Edits to a minibinder against a Bacteroidaceae DUF4252 protein

The target is a DUF4252 domain-containing protein from Bacteroidaceae.

Target sequence: MKKFIRTLLCCLLLLFSTGMYAQKGLQIASVFQKYGNQKGATYVELSKMLSKNWDITHYQSLKLAKAEKALPEIYRCLEADREHAKKIKEVVTDGQIQSGYYQLPPLQNKTNRFILFRLGKKGEATLIYIEGEIDSDDLVTLIFSKD

Starting binder sequence: ETFLEKIQKVLLGLKIFLEFLFSFLNGDDDDYEYDINFDVDYDEEDGTLTIIANITVTDNDGNVSYYTETIEIEEKSPDDSDSIAVDAVGLKLQ

Here is the predicted structure of the unmutated complex.
Amino acid sequence: MKKFIRTLLCCLLLLFSTGMYAQKGLQIASVFQKYGNQKGATYVELSKMLSKNWDITHYQSLKLAKAEKALPEIYRCLEADREHAKKIKEVVTDGQIQSGYYQLPPLQNKTNRFILFRLGKKGEATLIYIEGEIDSDDLVTLIFSKD
Amino acid sequence: ETFLEKIQKVLLGLKIFLEFLFSFLNGDDDDYEYDINFDVDYDEEDGTLTIIANITVTDNDGNVSYYTETIEIEEKSPDDSDSIAVDAVGLKLQ
């Protein structure tokens, strides 16, 4: 009886941890972790960035000078993470995503989340993840709100 | 992590972000050239980091367009033990 209850509690704790990971963690998190320290990679993580026009509470970007080896994993993770996303913009060439701008379901605290992806013609790739009190129009307006 | 390293990290992230947005909005064409230069000002009294991005875009025909974007990064919490907020807004210029 006591061993069964302890085993059940451990299983429940594992399920809660896995569930929280799946709910908070995205598959692209493994891309940032795996490729962020590699040669030819530029990884930036900012915990908070406030401006007059937007409040970014989390920012991650990965730029790969040569993305060929990482693309299968990037696409697998991106396909999983965008399953329930709003496609703000997507460009597909020869069955491959060349660029994508996705709004994910918000966090429980209503913080908006976005995934941005671009594959360049020279084999470079950029993957960006953003959390913040900002909507999809604010990201586009950020550059073109001037004069 | 030093103050200078934090500023460089912010500028690098902002450069990657702005390059992405310009490529995305102007079409995904590698023939466009982007040159981004930052002017940075830190107000120690307010804890505000002001970044002015000066963006030069050269198209395929050699036509040049100029854009300026101002980003202010400020400390949000007055009694903040959260290193996340301090990392974003506690930066100093060299």

All structures here are modeled, and every effect on binding is a prediction drawn from them rather than a measurement.

With glycine 13 to alanine, phenylalanine 17 to leucine and phenylalanine 24 to methionine, all in the binder's helix, predicted binding improves. Ala13 keeps a backbone hydrogen bond to target Tyr59 and adds packing against it. Leu17 only grazes a hydrophobic patch that phenylalanine pressed against, while Met24 keeps target Lys89 and Tyr101 but releases Ser99 and Gly100. Alanine may help by filling a small gap and steadying the helix, although no edit is isolated. All three carry forward into the running best.

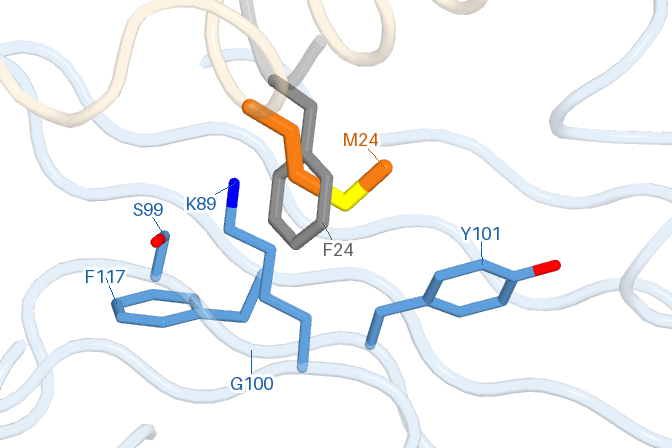
Phenylalanine 24 to methionine near target Lys89, Ser99 and Tyr101, with the old side chain gray, the new one orange and target residues blue. Throughout, dashed lines are the polar contacts of just the one model drawn; only those that persist from model to model count as bonds in the text.

The predicted effect of alanine 13 to proline, isoleucine 16 to alanine and aspartate 28 to tyrosine is, in a word, worse, and by a wide margin. The complex cannot be placed reliably, so new contacts are unknown. Proline probably disrupts the helix where it meets target Tyr59, and alanine has less reach toward target Ile128.

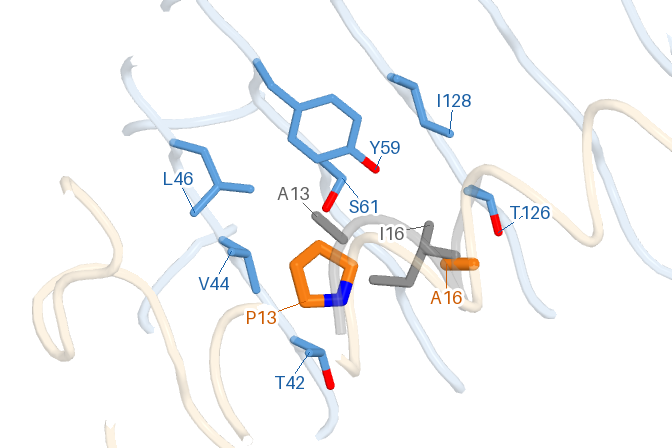
Alanine 13 to proline and isoleucine 16 to alanine, with target Val44, Tyr59 and Ile128.

Introduced into the running best, isoleucine 16 to threonine, tyrosine 67 to leucine and alanine 85 to methionine produce a large predicted loss in binding. Thr16 still meets target Ile128, though its hydroxyl may suit that nonpolar neighbor poorly. Position 67 makes no lasting contact either way, and loop residue Met85 trades a backbone hydrogen bond with target Leu50 for packing. The binder shifts, and its third strand leaves target Trp54 and Met49.

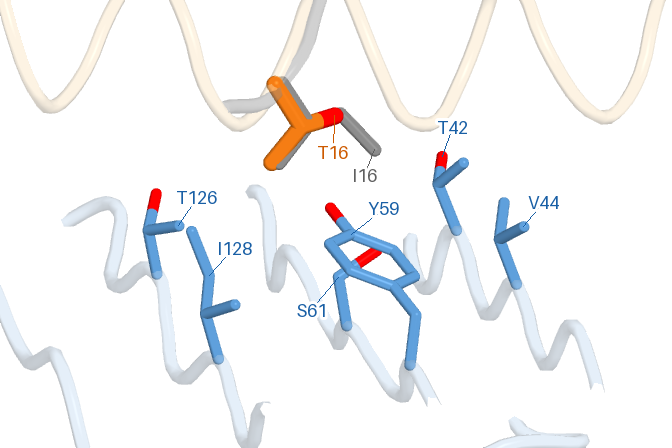
Isoleucine 16 to threonine, with target Thr42, Val44 and Ile128.

For this binder, glutamate 19 to tryptophan, phenylalanine 22 to tryptophan and alanine 85 to phenylalanine are predicted to hinder binding. Helix residue Trp19 lies against target Lys63 but cannot form glutamate's salt bridge, a plausible cost. Trp22 retains target Ile143, while Phe85 loses the backbone bond to target Leu50.

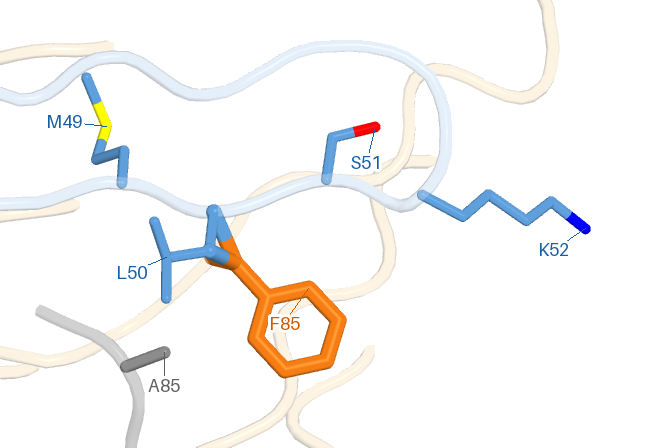
Alanine 85 to phenylalanine near target Met49 and Leu50, with the old binder overlaid on the new pose.

A variant with isoleucine 73 to tyrosine, lysine 76 to leucine and alanine 85 to leucine is predicted to perform like the running best, and is not kept. The binder moves, and none of the new residues holds the target steadily, so their former contacts with target Met49, Lys48 and Leu50 lapse. New helix contacts may compensate: binder Lys9 reaches target Glu45 and Leu46, and binder Leu18 reaches target Leu142.

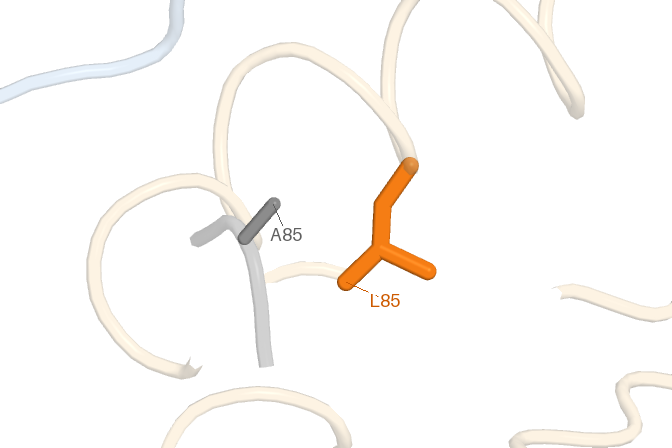
Alanine 85 to leucine, with the old binder overlaid on the new pose and no target residue near enough to draw.

With leucine 18 to lysine, lysine 76 to arginine and aspartate 87 to glutamate, predicted binding suffers badly. Asp87, in the binder's fourth strand, pairs with the backbone of target Ser47 and Lys48. In the shifted pose, Glu87 instead forms a salt bridge with target Lys52, which may be a poor exchange. Arg76 rests on target Leu50, and Lys18 brings a charge beside nonpolar target Phe144.

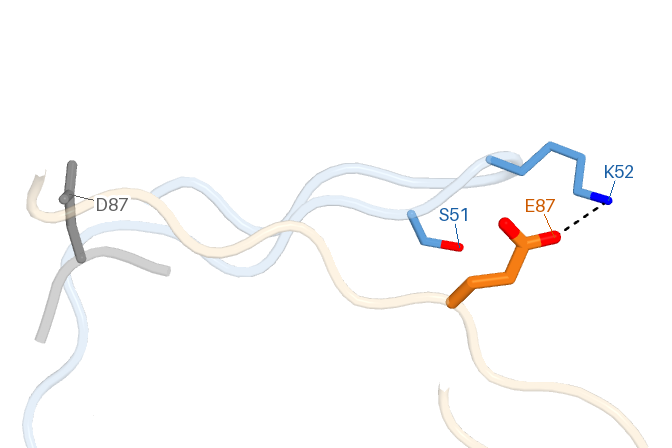
Aspartate 87 to glutamate near target Ser51 and Lys52, with the old binder overlaid on the new pose.

Taken together, phenylalanine 22 to tyrosine, lysine 76 to tyrosine and glycine 90 to leucine are roughly neutral in the prediction, and the running best stands. Tyr22 preserves aromatic packing on target Ile143, and Tyr76 gives up only a glancing contact. The pose moves and Leu90 loses the strand's backbone bond to target Glu45, with no evident cost, which the contacts do not explain.

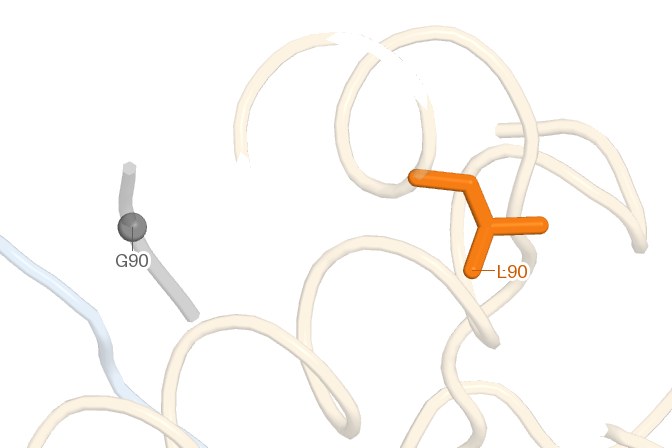
Glycine 90 to leucine, with the old binder overlaid on the new pose and no target residue within drawing range.

Added to the running best, alanine 13 to isoleucine, phenylalanine 22 to arginine and isoleucine 71 to methionine cause a steep fall in predicted binding. Ile13 touches target Val44, Leu46 and Tyr59, but loses the backbone bond to Tyr59 as the binder shifts, suggesting too much bulk. Arg22 moves from target Ile143 to Phe144, while Met71 maintains the contact with target Trp54.

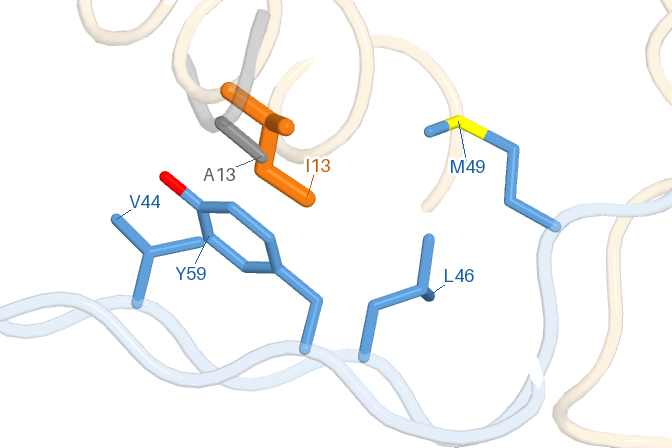
Alanine 13 to isoleucine, with target Val44, Leu46, Met49 and Tyr59.

In this binder, phenylalanine 20 to tyrosine, phenylalanine 22 to tyrosine and aspartate 28 to glycine are predicted to help binding. Both tyrosines keep most of the earlier packing and add hydrogen bonds to the target backbone, Tyr20 at Gly100 and Tyr22 at Ile143. Gly28, in the loop after the helix, bonds through its backbone to target Ser99, and binder Ser23 gains a bond to target Arg118. Hydroxyls finding backbone partners and a more flexible loop could both contribute. The three edits join the running best.

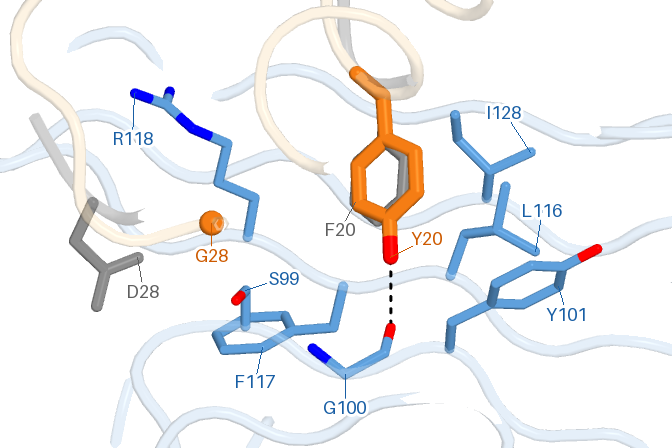
Phenylalanine 20 to tyrosine and aspartate 28 to glycine, with target Ser99, Gly100, Leu116 and Arg118.

The variant carrying leucine 17 to phenylalanine, aspartate 31 to isoleucine and leucine 91 to phenylalanine is predicted to fall far short of the running best. Phe17 packs on target Leu116 and Ile130, but the binder shifts and Gly28 loses its bond to target Ser99, so the ring may crowd the site. Ile31 abandons target Lys121, which suits an acidic neighbor, and Phe91 finds no steady partner.

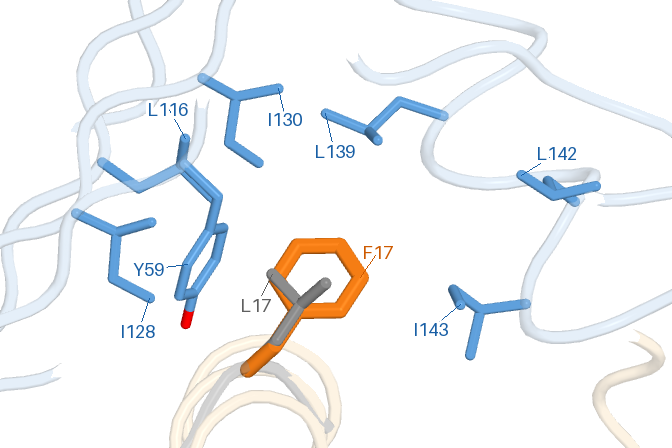
Leucine 17 to phenylalanine, with target Tyr59, Leu116 and Ile130.

After leucine 17 to methionine, leucine 18 to glutamine and tyrosine 20 to tryptophan, predicted binding drops sharply. Met17 reaches target Tyr59 and Ile143, while Gln18, like leucine, only brushes Ile143. Trp20 stays against target Leu116, Arg118 and Ile128, but bonds to the backbone of target Phe117 instead of Gly100. The binder is displaced, losing its contacts from Gly28 to target Ser99 and from Ile71 to target Trp54.

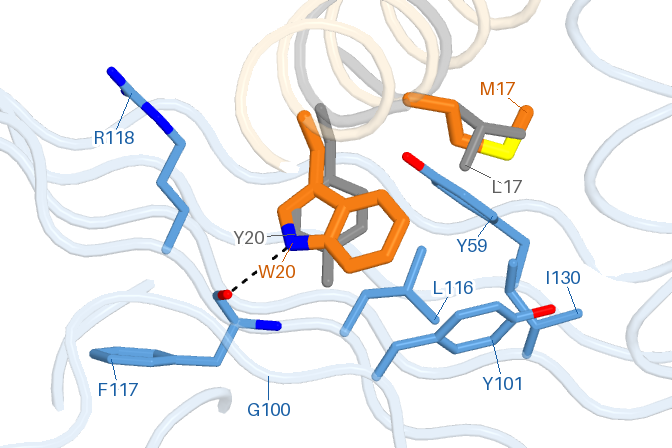
Tyrosine 20 to tryptophan and leucine 17 to methionine, with target Tyr59, Tyr101, Leu116 and Phe117.

In brief, the prediction for tyrosine 22 to histidine, glycine 27 to valine and glutamate 72 to methionine is much worse. His22 loses the hydrogen bond and most packing at target Ile143. Met72, in the third strand, loses a salt bridge to target Lys52 and a backbone bond to target Ser51. Val27 gains target Val91, but its loop releases bonds to target Ser99 and Lys121, perhaps because valine restricts the backbone.

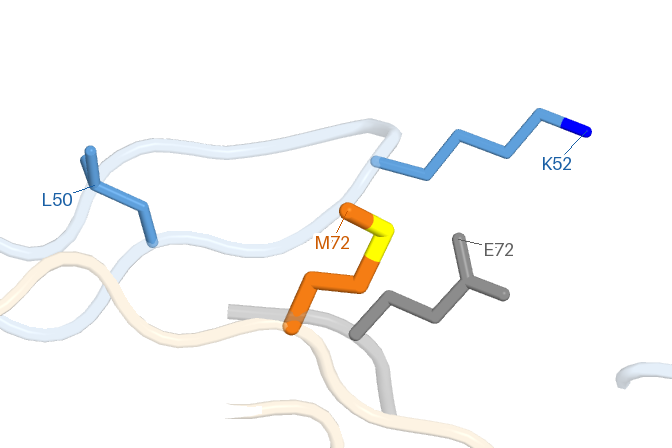
Glutamate 72 to methionine, with target Leu50 and Lys52.

Placed in the running best, leucine 12 to serine, aspartate 87 to threonine and leucine 91 to histidine produce a predicted loss in binding. Ser12 appears too small and polar to replace leucine's packing on target Thr42 and Val44. As the binder moves, Thr87 loses the pairing with target Ser47 and Lys48, and His91 makes no steady contact.

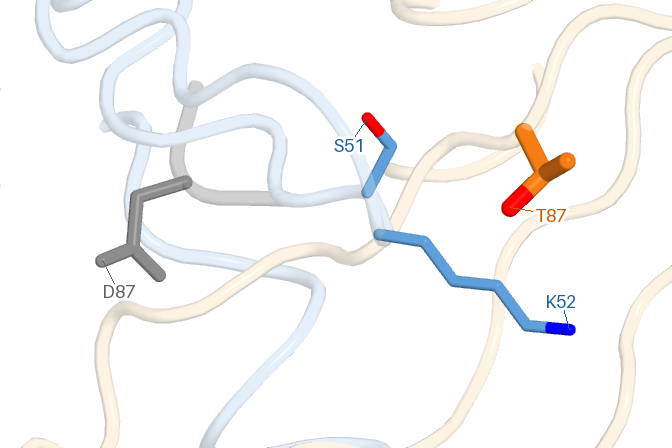
Aspartate 87 to threonine near target Ser51 and Lys52, with the old binder overlaid on the new pose.

Here, alanine 13 to tyrosine, leucine 91 to asparagine and lysine 92 to threonine are predicted to hinder binding severely. Tyr13 spreads over target Leu46, Met49 and Tyr59 but, like isoleucine, loses the backbone bond to Tyr59 in a shifted pose, again suggesting limited room. Asn91 and Thr92 sit clear of the target, removing Lys92's contact with target Asn37 and its backbone pairing with target Tyr43.

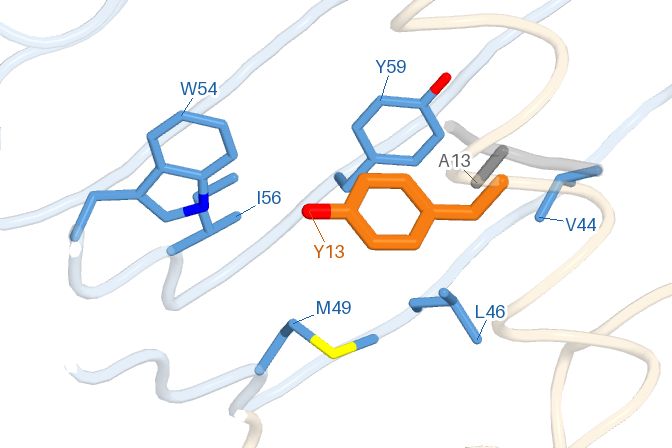
Alanine 13 to tyrosine, with target Leu46, Met49, Trp54 and Tyr59.

A variant with isoleucine 16 to glutamate, tyrosine 20 to phenylalanine and alanine 85 to isoleucine is expected to underperform the running best by a wide margin. Glu16 leaves target Ile128 for a salt bridge with target Lys63, while binder Glu19 loses its own, so the new charge seems merely to replace an existing one. Phe20 lacks the hydroxyl that bonds to target Gly100. The pose changes, and Ile85 no longer bonds to target Leu50.

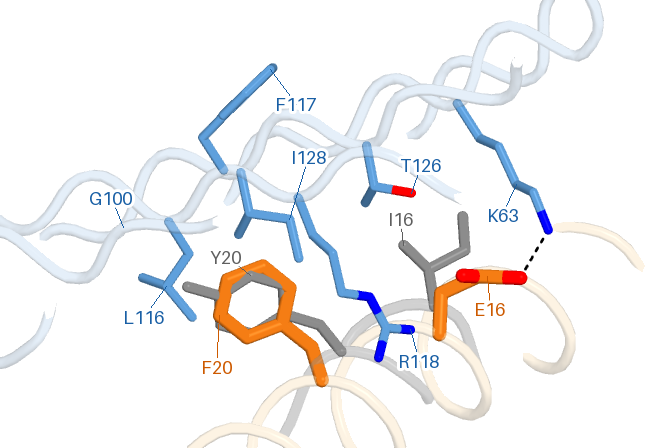
Tyrosine 20 to phenylalanine and isoleucine 16 to glutamate, with target Lys63, Gly100 and Ile128.

With leucine 17 to isoleucine, glutamate 69 to tryptophan and valine 89 to lysine, predicted binding suffers greatly. Ile17 packs on target Tyr59 and Ile128, and Trp69 trades target Ile143 for packing and a hydrogen bond at Leu142. However, the binder shifts and its Lys89 loses valine's packing and backbone pairing with target Glu45. Weaker strand pairing may outweigh the added contacts.

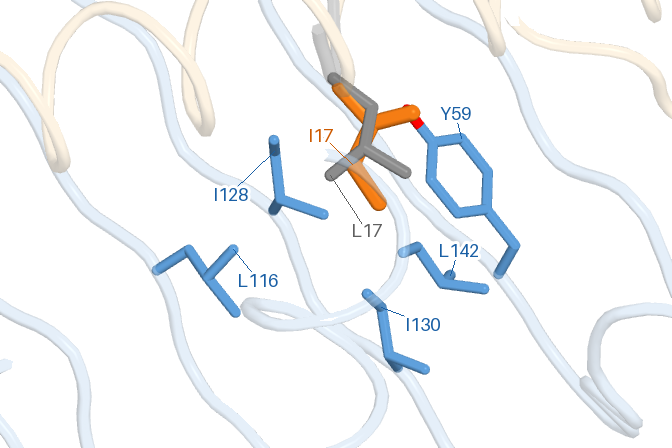
Leucine 17 to isoleucine, with target Tyr59, Leu116 and Ile128.

For valine 10 to tryptophan, glutamate 72 to glutamine and glutamate 74 to glutamine, the predicted verdict is far worse. Helix residue Trp10 presses on target Met49, which valine only skims, and the binder moves. Both glutamines detach, losing backbone bonds to target Ser51 and Leu50 and all contact with target Lys52. Added bulk, lost negative charge or both could be responsible.

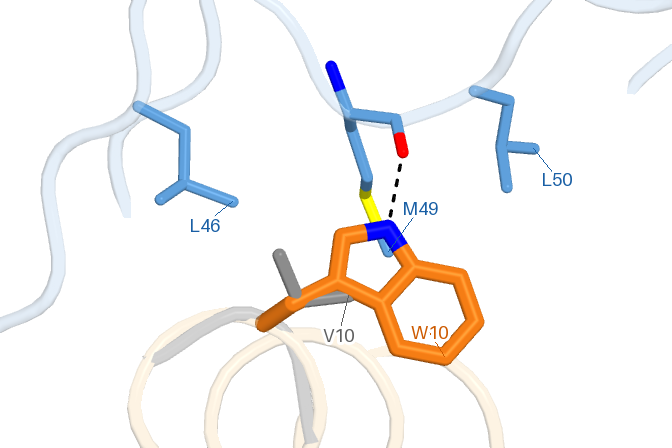
Valine 10 to tryptophan, with target Leu46, Met49 and Leu50.

Introduced into the running best, tyrosine 20 to tryptophan, lysine 76 to histidine and alanine 85 to serine produce no clear net change in predicted binding, and are not kept. Trp20 retains tyrosine's packing, adds target Tyr101 and again bonds to the backbone of target Phe117. His76 releases target Leu50, while Ser85 moves its backbone bond from Leu50 to Ser47. Tryptophan thus seems tolerated, which points to the edits at 17 and 18 as likelier causes of the earlier Trp20 variant's loss.

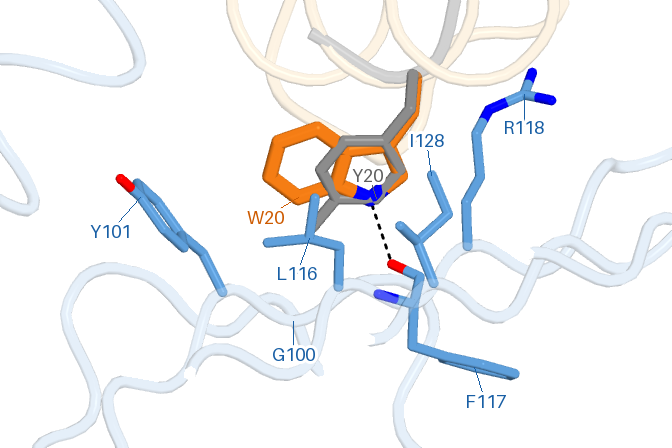
Tyrosine 20 to tryptophan, with target Gly100, Tyr101, Phe117 and Arg118.

The best design overall combines Ala13, Leu17, Tyr20, Tyr22, Met24 and Gly28. It is predicted to bind far better than the starting binder, with a confidently modeled interface.

Final binder sequence: ETFLEKIQKVLLALKILLEYLYSMLNGGDDDYEYDINFDVDYDEEDGTLTIIANITVTDNDGNVSYYTETIEIEEKSPDDSDSIAVDAVGLKLQ

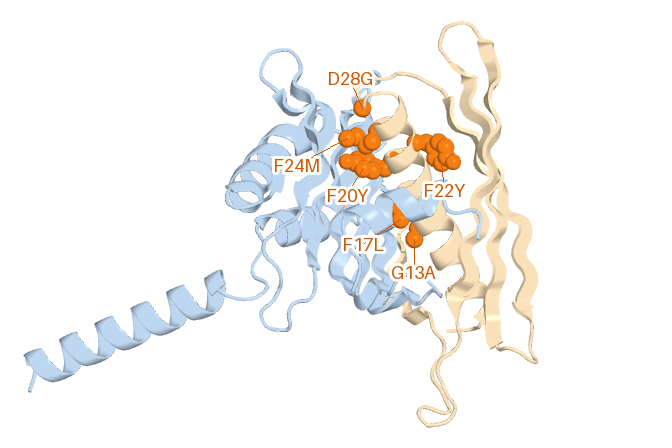
The final complex, with the target pale blue, the binder pale orange and side chains that differ from the start as orange spheres.

Because the edits come in groups, preferences at single positions remain inferences. The predictions favor a closely fitted binder helix, with leucine at 12 against target Thr42 and Val44, a small alanine at 13 against target Tyr59, isoleucine at 16 against target Ile128, leucine at 17 and methionine at 24 beside target Lys89. They favor aromatic hydrogen-bond donors at 20, near target Leu116 to Arg118, and at 22, beside target Ile143. Tyrosine serves at both, and tryptophan appears acceptable at 20.

Around this core, the predictions favor glycine at 28 and acidic binder residues facing target bases: Glu19 with Lys63, Asp30 with Arg118 and Glu72 with Lys52. They generally favor keeping the backbone bonds from binder Glu72, Glu74, Asp87, Val89 and Lys92 to the target stretch from Tyr43 to Ser51, while positions 76 and 85 tolerate some change. They disfavor proline or bulk at 13, small or polar replacements at 12 and 16, and extra packing that comes with a displaced binder and broken hydrogen bonds.